This design starts from a nanobody, a small single-domain antibody fragment, aimed at a toxin protein from Alphaproteobacteria. Every structure here is a computer model, and every effect on binding is a prediction read from such models, not a laboratory measurement.

Target toxin: MKTAVLSPLAQSDLDDIWSHSVSEWGVRRTSNYVVAIRDAIAQLADTPLIAKDCGDIKPGHRKYGVGSHVVFFKVTPDGIDIVRILHQRMDAGRHLV
Starting nanobody: QVQLQESGGGLVQAGGSLRLSCAASERAFGVEVMGWFRQGPGKEREFAAAISWSSGSTYYADSVKGRFTISRDNDKNTVYLQMNSLKPDDTAVYYCAAALFGDERYLSTEEFYSYWGQGTQVTVSS

Modelled complex:
Amino acid sequence: MKTAVLSPLAQSDLDDIWSHSVSEWGVRRTSNYVVAIRDAIAQLADTPLIAKDCGDIKPGHRKYGVGSHVVFFKVTPDGIDIVRILHQRMDAGRHLV
Amino acid sequence: QVQLQESGGGLVQAGGSLRLSCAASERAFGVEVMGWFRQGPGKEREFAAAISWSSGSTYYADSVKGRFTISRDNDKNTVYLQMNSLKPDDTAVYYCAAALFGDERYLSTEEFYSYWGQGTQVTVSS
């Protein structure tokens, strides 16, 4: 089974999503939304090629949309490394470093 | 996904002790809180205890403080609920639950927990 590893920045991105969304939507909707993101990450670890290549932004990276966010990751021998989880309106070139 | 498996339930006399275990699946990435809820006959499910996975901080419902102790073994991805001085009112199905965030404001809120075990029966006889 392939694994997903979240970078410190990706974990911080998730924490931010939780903090902002729970104040806006409440606990139930936010929990469901974050679970959807985690489920997508698990799917990407198993089948990373369903994601788009985004090497034009940063070499070796792929992207996958979940709700209003985009998961950016790299494929590794043991699975995937999650680099960032950014809102779809954010400029990935400015934030994907 | 995260799968939780409880064990250690059973029949015990009042005043006795039981230890429940909850094993998380081999790769429970992103889980920050593990907790125990219980549902007695004809009652709503209620919070019993929780532990922060990273800090080890523990939280208890008033009804179990001083009698129950939650602990963790990070190497085994397992949490334990040591239940001492058991009373007939502790009779319930005990559910293990896991949450993806460590937001202490919601530790007793069922919707905060994203993953749930099947439950284990604890019966305390007089």
């Amino acid at each position: 089974m392939k694994t997903a590893v979240l970078s410190p920045l990706a974990q911080s991105d998730l924490d931010d999503i939780w903090s902002h969304s729970v104040s806006e939507w409440g606990v139930r909707r936010t929990s469901n939304y974050v679970v959807a993101i985690r489920d997508a990450i698990a799917q990407l670890a198993d089948t990373p090629l369903i994601a788009k290549d985004c090497g034009d932004i940063k070499p070796g990276h792929r992207k996958y949309g979940v709700g209003s966010h985009v998961v950016f990751f790299k494929v590794t021998p043991d699975g995937i490394d999650i680099v960032r989880i950014l809102h779809q309106r954010m400029d990935a070139g400015r934030h994907l470093v | 996904q995260v799968q939780l498996q409880e064990s250690g339930g059973g029949l015990v006399q009042a005043g006795g002790s039981l230890r429940l275990s909850c094993a998380a699946s081999e790769r429970a990435f992103g889980v920050e809180v593990m907790g125990w809820f219980r549902q007695g006959p004809g009652k709503e499910r209620e919070f019993a205890a929780a532990i922060s996975w990273s800090s080890g901080s523990t939280y208890y419902a008033d009804s179990v403080k001083g009698r129950f102790t939650i602990s963790r073994d990070n190497d085994k991805n397992t949490v334990y609920l040591q239940m001492n001085s058991l009373k007939p009112d502790d009779t319930a199905v005990y559910y293990c639950a896991a949450a993806l965030f460590g937001d202490e404001r919601y530790l007793s809120t069922e919707e905060f927990y994203s993953y749930w075990g099947q439950g284990t029966q604890v019966t305390v006889s007089s």

Residue numbers simply count along each chain. The nanobody leans on the toxin mostly through CDR3, its longest loop. There, F101 rests against the toxin's L14, D15, W18 and V34, while Y106 and F112 cover W18 and V27, with Y106 also reaching V22. D103 hydrogen-bonds to W18, L100 touches R38, and E111 forms a salt bridge with R28. Outside CDR3, F29 in CDR1 meets L6, R38 and I41, and Q1 in the framework hydrogen-bonds to D39. The toxin's surface is therefore mixed: a greasy strip centred on W18, bordered by positive charges at R28 and R38.

Problem: Y115 sits near the end of CDR3, making only marginal contact with the toxin's V35 and R38. What happens with Y to W at position 115?

Solution: Predicted binding is stronger, and W115 joins the parent sequence. The tryptophan now lies firmly against V35, and the nanobody's L100 gains contact with V34. A likely reason is that the larger aromatic side chain covers more nonpolar surface.

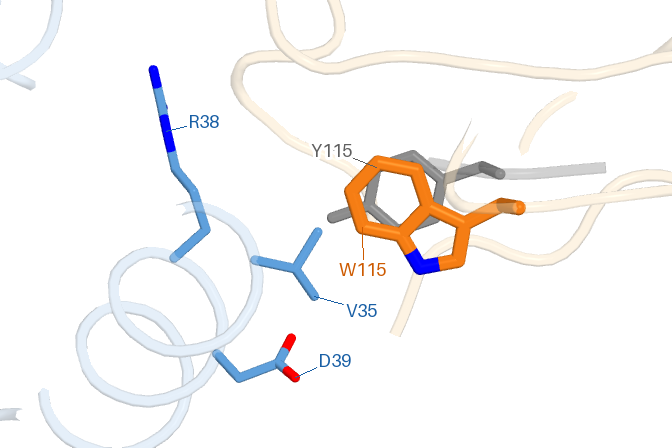
Close-up of Y115W, with the old side chain in gray, the new one in orange and the toxin's V35, R38 and D39 in blue. These views use one predicted model apiece and draw its polar contacts as dashes; the text counts only contacts that most of the models share.

Problem: Y106 in CDR3 lies against the toxin's V22 and V27. Can this position do its job with almost no side chain, through Y to A at position 106?

Solution: The mutation is predicted to destabilize the complex severely, so Y106 stays. The model cannot place A106 reliably, so there are no new contacts to interpret. Alanine is probably too small to replace the nonpolar cover that tyrosine gave the two valines.

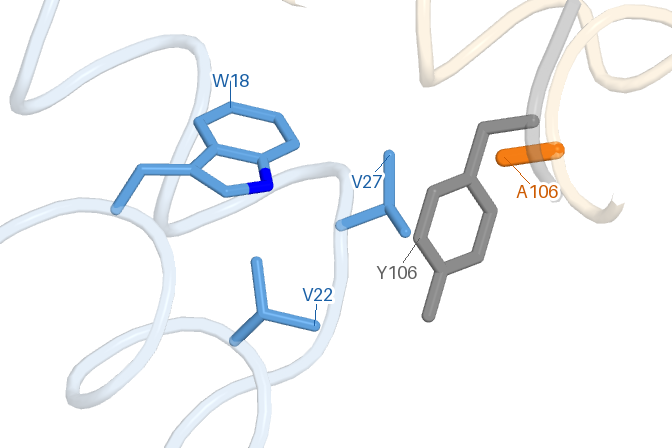
Close-up of Y106A with the toxin's W18, V22 and V27.

Problem: W115 now rests on the toxin's V35. Would a smaller nonpolar residue serve as well, with W to V at position 115?

Solution: The predicted effect is strongly negative, and the parent sequence keeps W115. V115 holds no lasting contact with the toxin. Both residues are nonpolar, so the difference probably lies in size: valine is too short to cover what tryptophan covers.

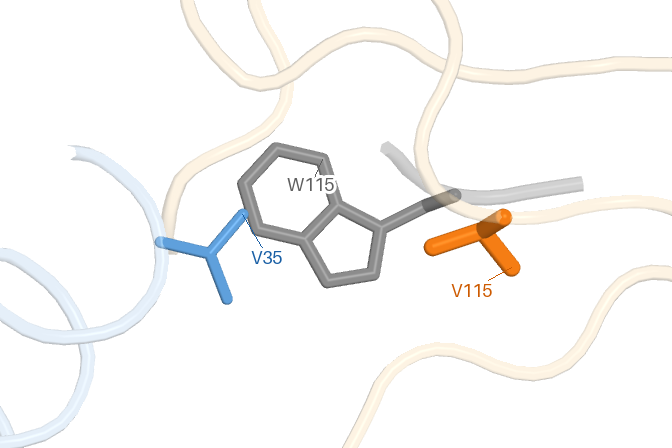
Close-up of W115V with the toxin's V35.

Problem: F112, late in CDR3, contacts the toxin's W18 and V27. Is there a benefit in a bigger aromatic ring, with F to W at position 112?

Solution: The complex is predicted to bind far more weakly, and F112 is retained. W112 has no dependable position in the model, so its contacts cannot be read. One plausible inference is that the space beside W18 and V27 suits phenylalanine but not the bulkier tryptophan.

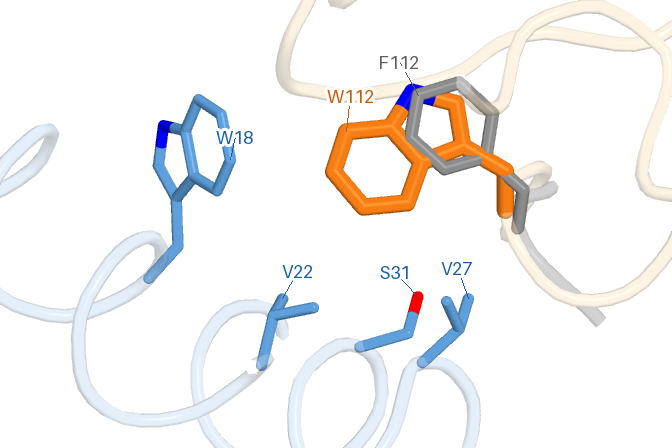
Close-up of F112W with the toxin's W18, V22, V27 and S31.

Problem: F101 touches the toxin's L14, D15, W18 and V34, at the heart of the greasy strip. What does F to W at position 101 do?

Solution: Predicted binding is weaker, and the parent sequence is unchanged. W101 still meets L14, D15 and W18 but loses V34. Elsewhere, the backbone of the nanobody's F29 gains a hydrogen bond to R38, which evidently does not make up the difference. The wider ring system probably fits less well among these residues.

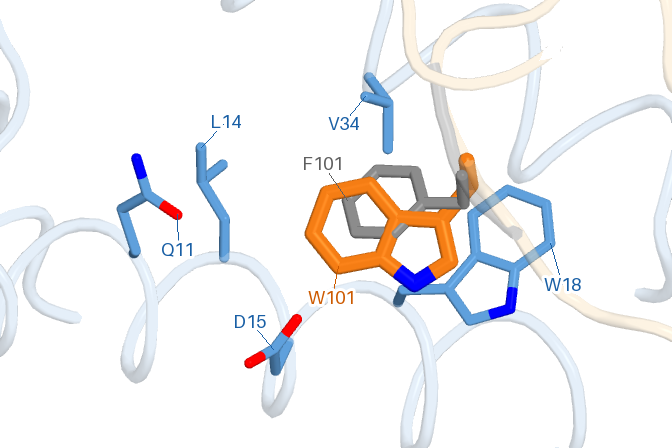
Close-up of F101W with the toxin's Q11, L14, D15, W18 and V34.

Problem: D103 in CDR3 both hydrogen-bonds to the toxin's W18 and lies against it. Could a purely nonpolar side chain take over, with D to V at position 103?

Solution: This mutation is predicted to destabilize the complex by a wide margin, so D103 remains. The model gives V103 no trustworthy placement. Valine's side chain cannot form hydrogen bonds, and losing that link to W18 is a likely part of the cost.

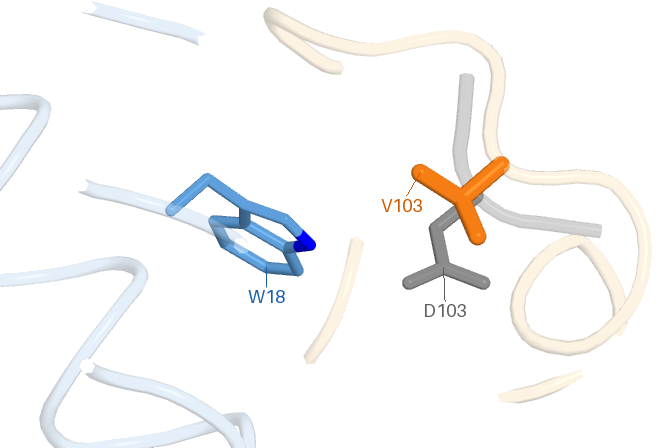
Close-up of D103V with the toxin's W18.

Problem: Two mutations arrive together: G to Y at position 30 and D to I at position 103. G30, in CDR1, has no stable contact with the toxin, while D103 holds W18 as before. Does the pair help?

Solution: The predicted effect is strongly negative, and neither mutation is kept. Neither new side chain can be placed with confidence. Isoleucine, like valine, cannot replace the aspartate's hydrogen bond, which may contribute, but this trial cannot divide the blame between the two positions.

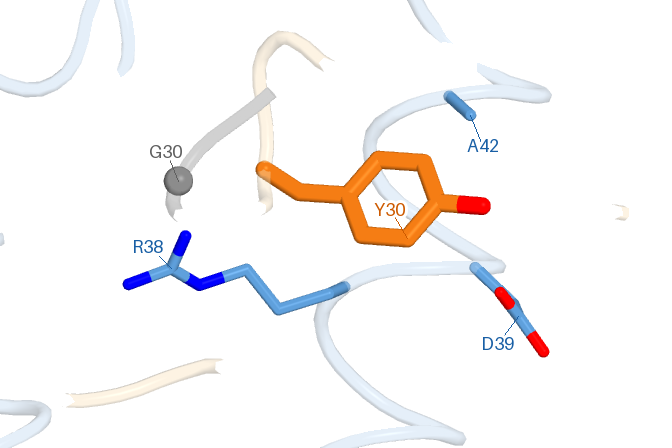
Close-up of G30Y with the toxin's R38, D39 and A42.

Problem: Y106 is back under examination, still covering the toxin's V22 and V27. Can a mid-sized nonpolar residue stand in, with Y to L at position 106?

Solution: Predicted binding is weaker, though the drop is smaller than with alanine, and Y106 stays. L106 keeps V27 but loses V22. Leucine is nonpolar yet smaller than tyrosine, so it probably covers only part of the same surface.

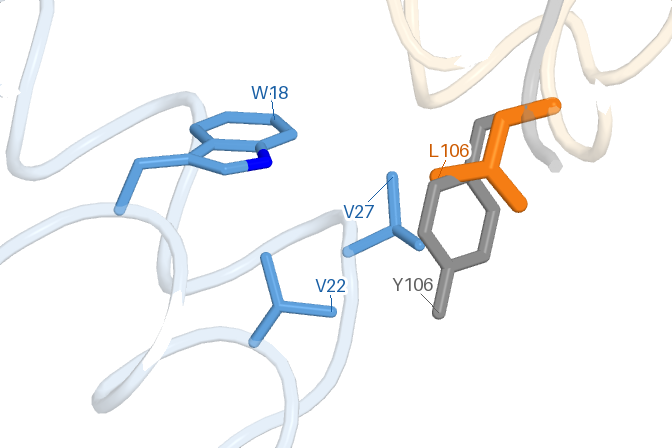
Close-up of Y106L with the toxin's W18, V22 and V27.

Problem: F101 again, with its contacts to the toxin's L14, D15, W18 and V34. What if the ring gives way to a flexible, unbranched chain, with F to M at position 101?

Solution: The nanobody is predicted to bind much more tightly, and M101 enters the parent sequence alongside W115. Methionine keeps L14, W18 and V34 and gives up only D15, while the nanobody's Y106 gains contact with W18. Its slim, flexible, nonpolar side chain probably suits this greasy spot better than a rigid ring.

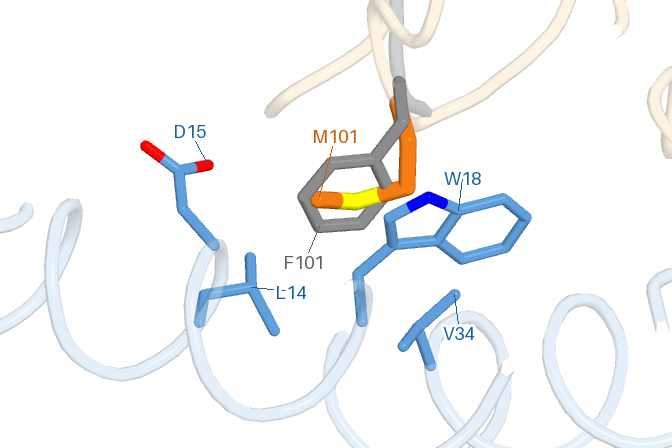
Close-up of F101M with the toxin's L14, D15, W18 and V34.

Problem: R27 lies in CDR1 and makes no steady contact with the toxin. Does removing its positive charge matter, with R to M at position 27?

Solution: Predicted binding is essentially unchanged, so the parent sequence keeps R27. M27 makes no steady contact either, which fits the flat result.

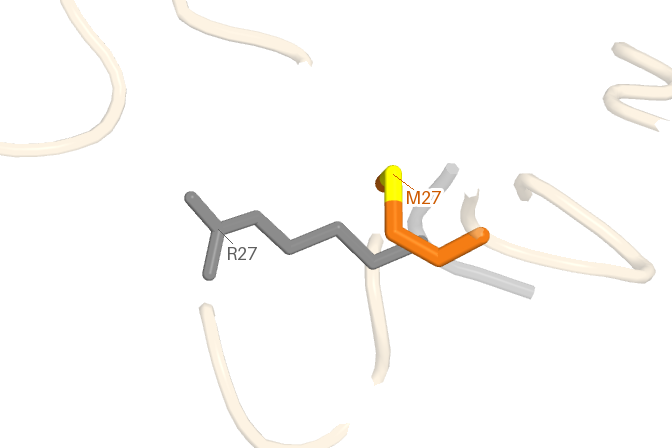
Close-up of R27M; no toxin residue is close enough to be drawn.

Problem: S54 sits in CDR2, away from any steady contact with the toxin. Does a long, positively charged side chain change anything, with S to K at position 54?

Solution: The predicted effect is neutral, and S54 stays. K54 finds no steady partner on the toxin. The nanobody's W115 does pick up contact with R38, but without a visible benefit to the prediction.

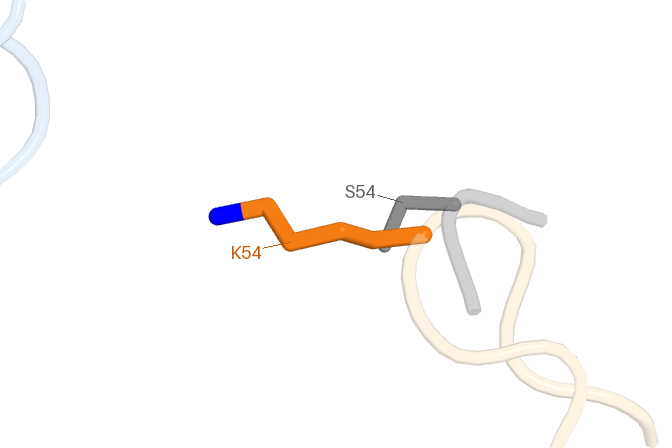
Close-up of S54K; no toxin residue is close enough to be drawn.

Problem: L100, early in CDR3, touches the toxin's V34, V35 and R38. Does it matter how the same atoms are branched, with L to I at position 100?

Solution: It does: the mutation is predicted to destabilize the complex, and L100 is retained. I100 touches the same three residues, so its own contacts do not explain the loss. The nanobody's E111, however, loses its backbone hydrogen bond to S31, perhaps because the differently shaped side chain disturbs the loop.

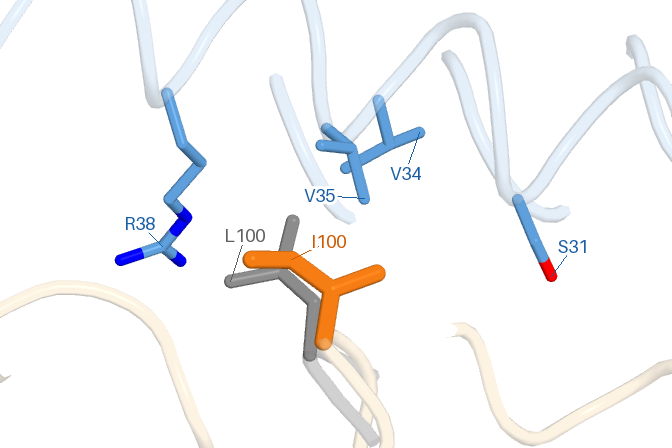
Close-up of L100I with the toxin's S31, V34, V35 and R38.

Problem: R to M at position 27 returns, now paired with E to G at position 32. Both are CDR1 positions without steady contact to the toxin. What does the combination do?

Solution: Predicted binding is stronger, and M27 and G32 both join the parent sequence. M27 only grazes M1 and R38, and G32 touches nothing steadily. The nanobody's E26 gains a backbone hydrogen bond to R38, and A28 gains a backbone-to-backbone one with A4 plus contact with A42, while L100 loses V35. Since R27M alone changed nothing, the gain appears to need E32G, by itself or in combination; E32G has not been tried alone.

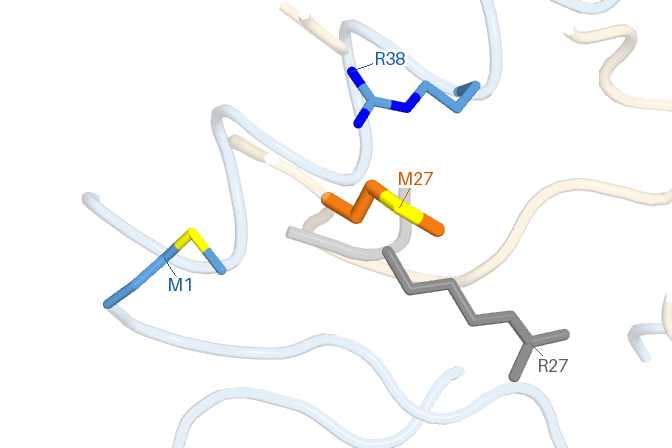
Close-up of R27M, with the old nanobody laid onto the new pose and the toxin's M1 and R38 drawn.

Problem: A28 in CDR1 now pairs by backbone with the toxin's A4 and touches A42. Is there room for more nonpolar bulk, with A to V at position 28?

Solution: There is room, but no predicted gain or loss, so A28 stays. V28 keeps the backbone hydrogen bond and adds contacts with T3 and the side of A4. Why this extra contact brings no benefit is not clear from the model.

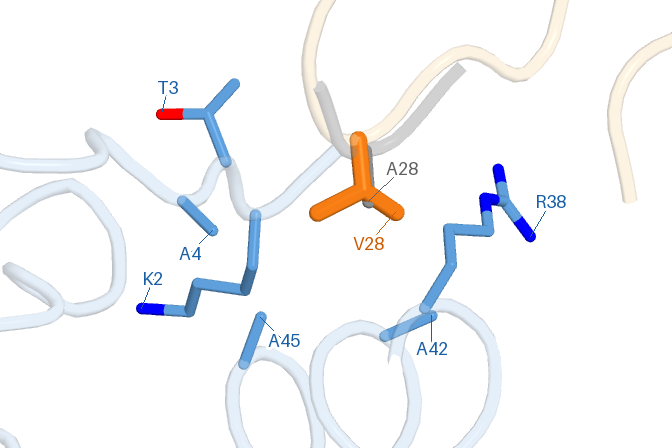
Close-up of A28V with the toxin's K2, T3, A4, R38, A42 and A45.

Problem: Two CDR3 acids change at once: D to I at position 103 and E to L at position 111. D103 hydrogen-bonds to the toxin's W18; E111 lies along R28 and has a backbone hydrogen bond to S31. Can nonpolar residues replace both?

Solution: The pair is predicted to bind more weakly, and both acids remain. I103 touches D15 and W18, and L111 reaches V27, R28 and S31 while keeping the backbone bond. Yet the whole pose shifts: G102 and S114 gain backbone hydrogen bonds to D15 and R38, while E26 loses its bond to R38, A28 loses A42 and L100 loses V34. Giving up two negative charges beside a positively charged edge may hurt, but the separate effects are unknown.

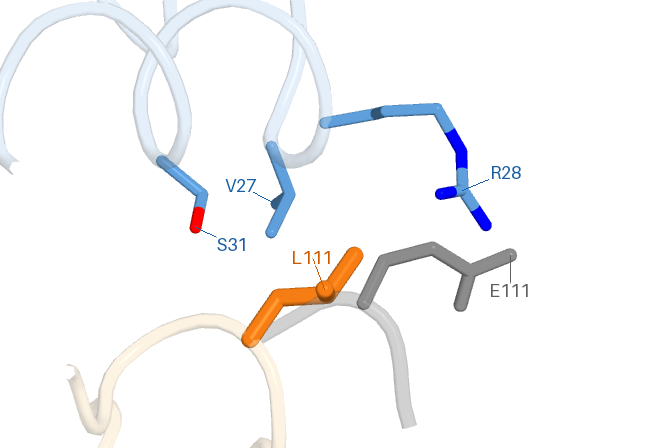
Close-up of E111L with the toxin's V27, R28 and S31.

Problem: E to S at position 26 comes with S to R at position 114. E26 in CDR1 has a backbone hydrogen bond to the toxin's R38; S114 in CDR3 only brushes S31 and V35. What does this pair do?

Solution: The predicted effect is strongly negative, and neither mutation is carried forward. S26 loses the bond to R38 and merely skims M1. R114 gains a hydrogen bond to N32 and firmer contact with S31 and V35, but its positive charge sits near that of R28. This repulsion is a plausible cause, though the two mutations cannot be separated.

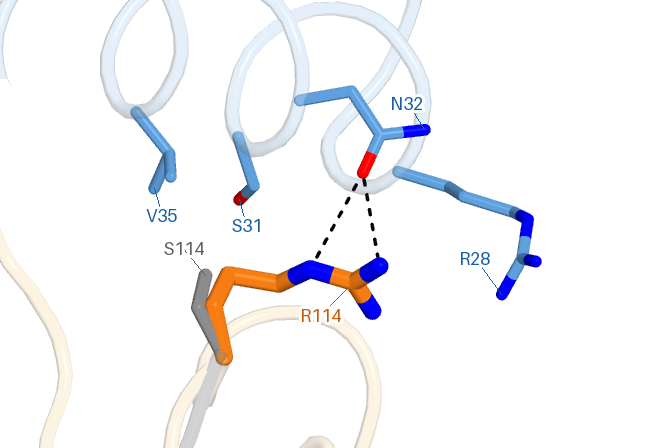
Close-up of S114R with the toxin's R28, S31, N32 and V35.

The best design overall is therefore the parent sequence carrying R27M, E32G, F101M and Y115W, and it is predicted to bind much more tightly than the starting nanobody.

Final nanobody: QVQLQESGGGLVQAGGSLRLSCAASEMAFGVGVMGWFRQGPGKEREFAAAISWSSGSTYYADSVKGRFTISRDNDKNTVYLQMNSLKPDDTAVYYCAAALMGDERYLSTEEFYSWWGQGTQVTVSS

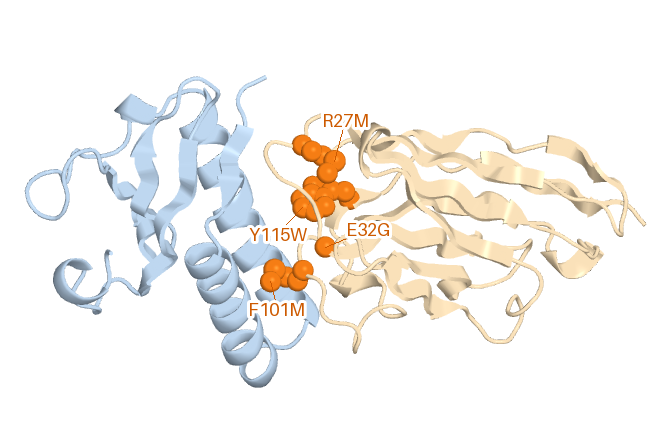
The whole final complex, with the toxin in pale blue, the nanobody in pale orange and the side chains that differ from the start as orange spheres.

What do the predictions favor against this toxin? Above all, a CDR3 that covers the greasy strip around W18 with side chains of the right size. Position 106 wants tyrosine, since leucine and alanine both fall short beside V22 and V27. Position 112 favors phenylalanine over tryptophan, whereas position 115 favors tryptophan over tyrosine or valine against V35. At position 101, methionine is preferred to either aromatic residue tried, so a bigger ring is no general recipe. Position 100 favors leucine over isoleucine.

Polar contacts matter too. Keep the aspartate at 103, which hydrogen-bonds to W18: every nonpolar replacement came with weaker predicted binding, though only valine was tried alone. A negative charge at 111 makes sense beside R28, but that rests on a paired trial. For the same reason, adding positive charge near R28, as at position 114, is best avoided, with some doubt.

CDR1 helps through its backbone, at E26 and A28, and through F29, which was never varied. Glycine at 32 looks useful alongside methionine at 27, while changes at 27 alone, 28 or 54 make little predicted difference.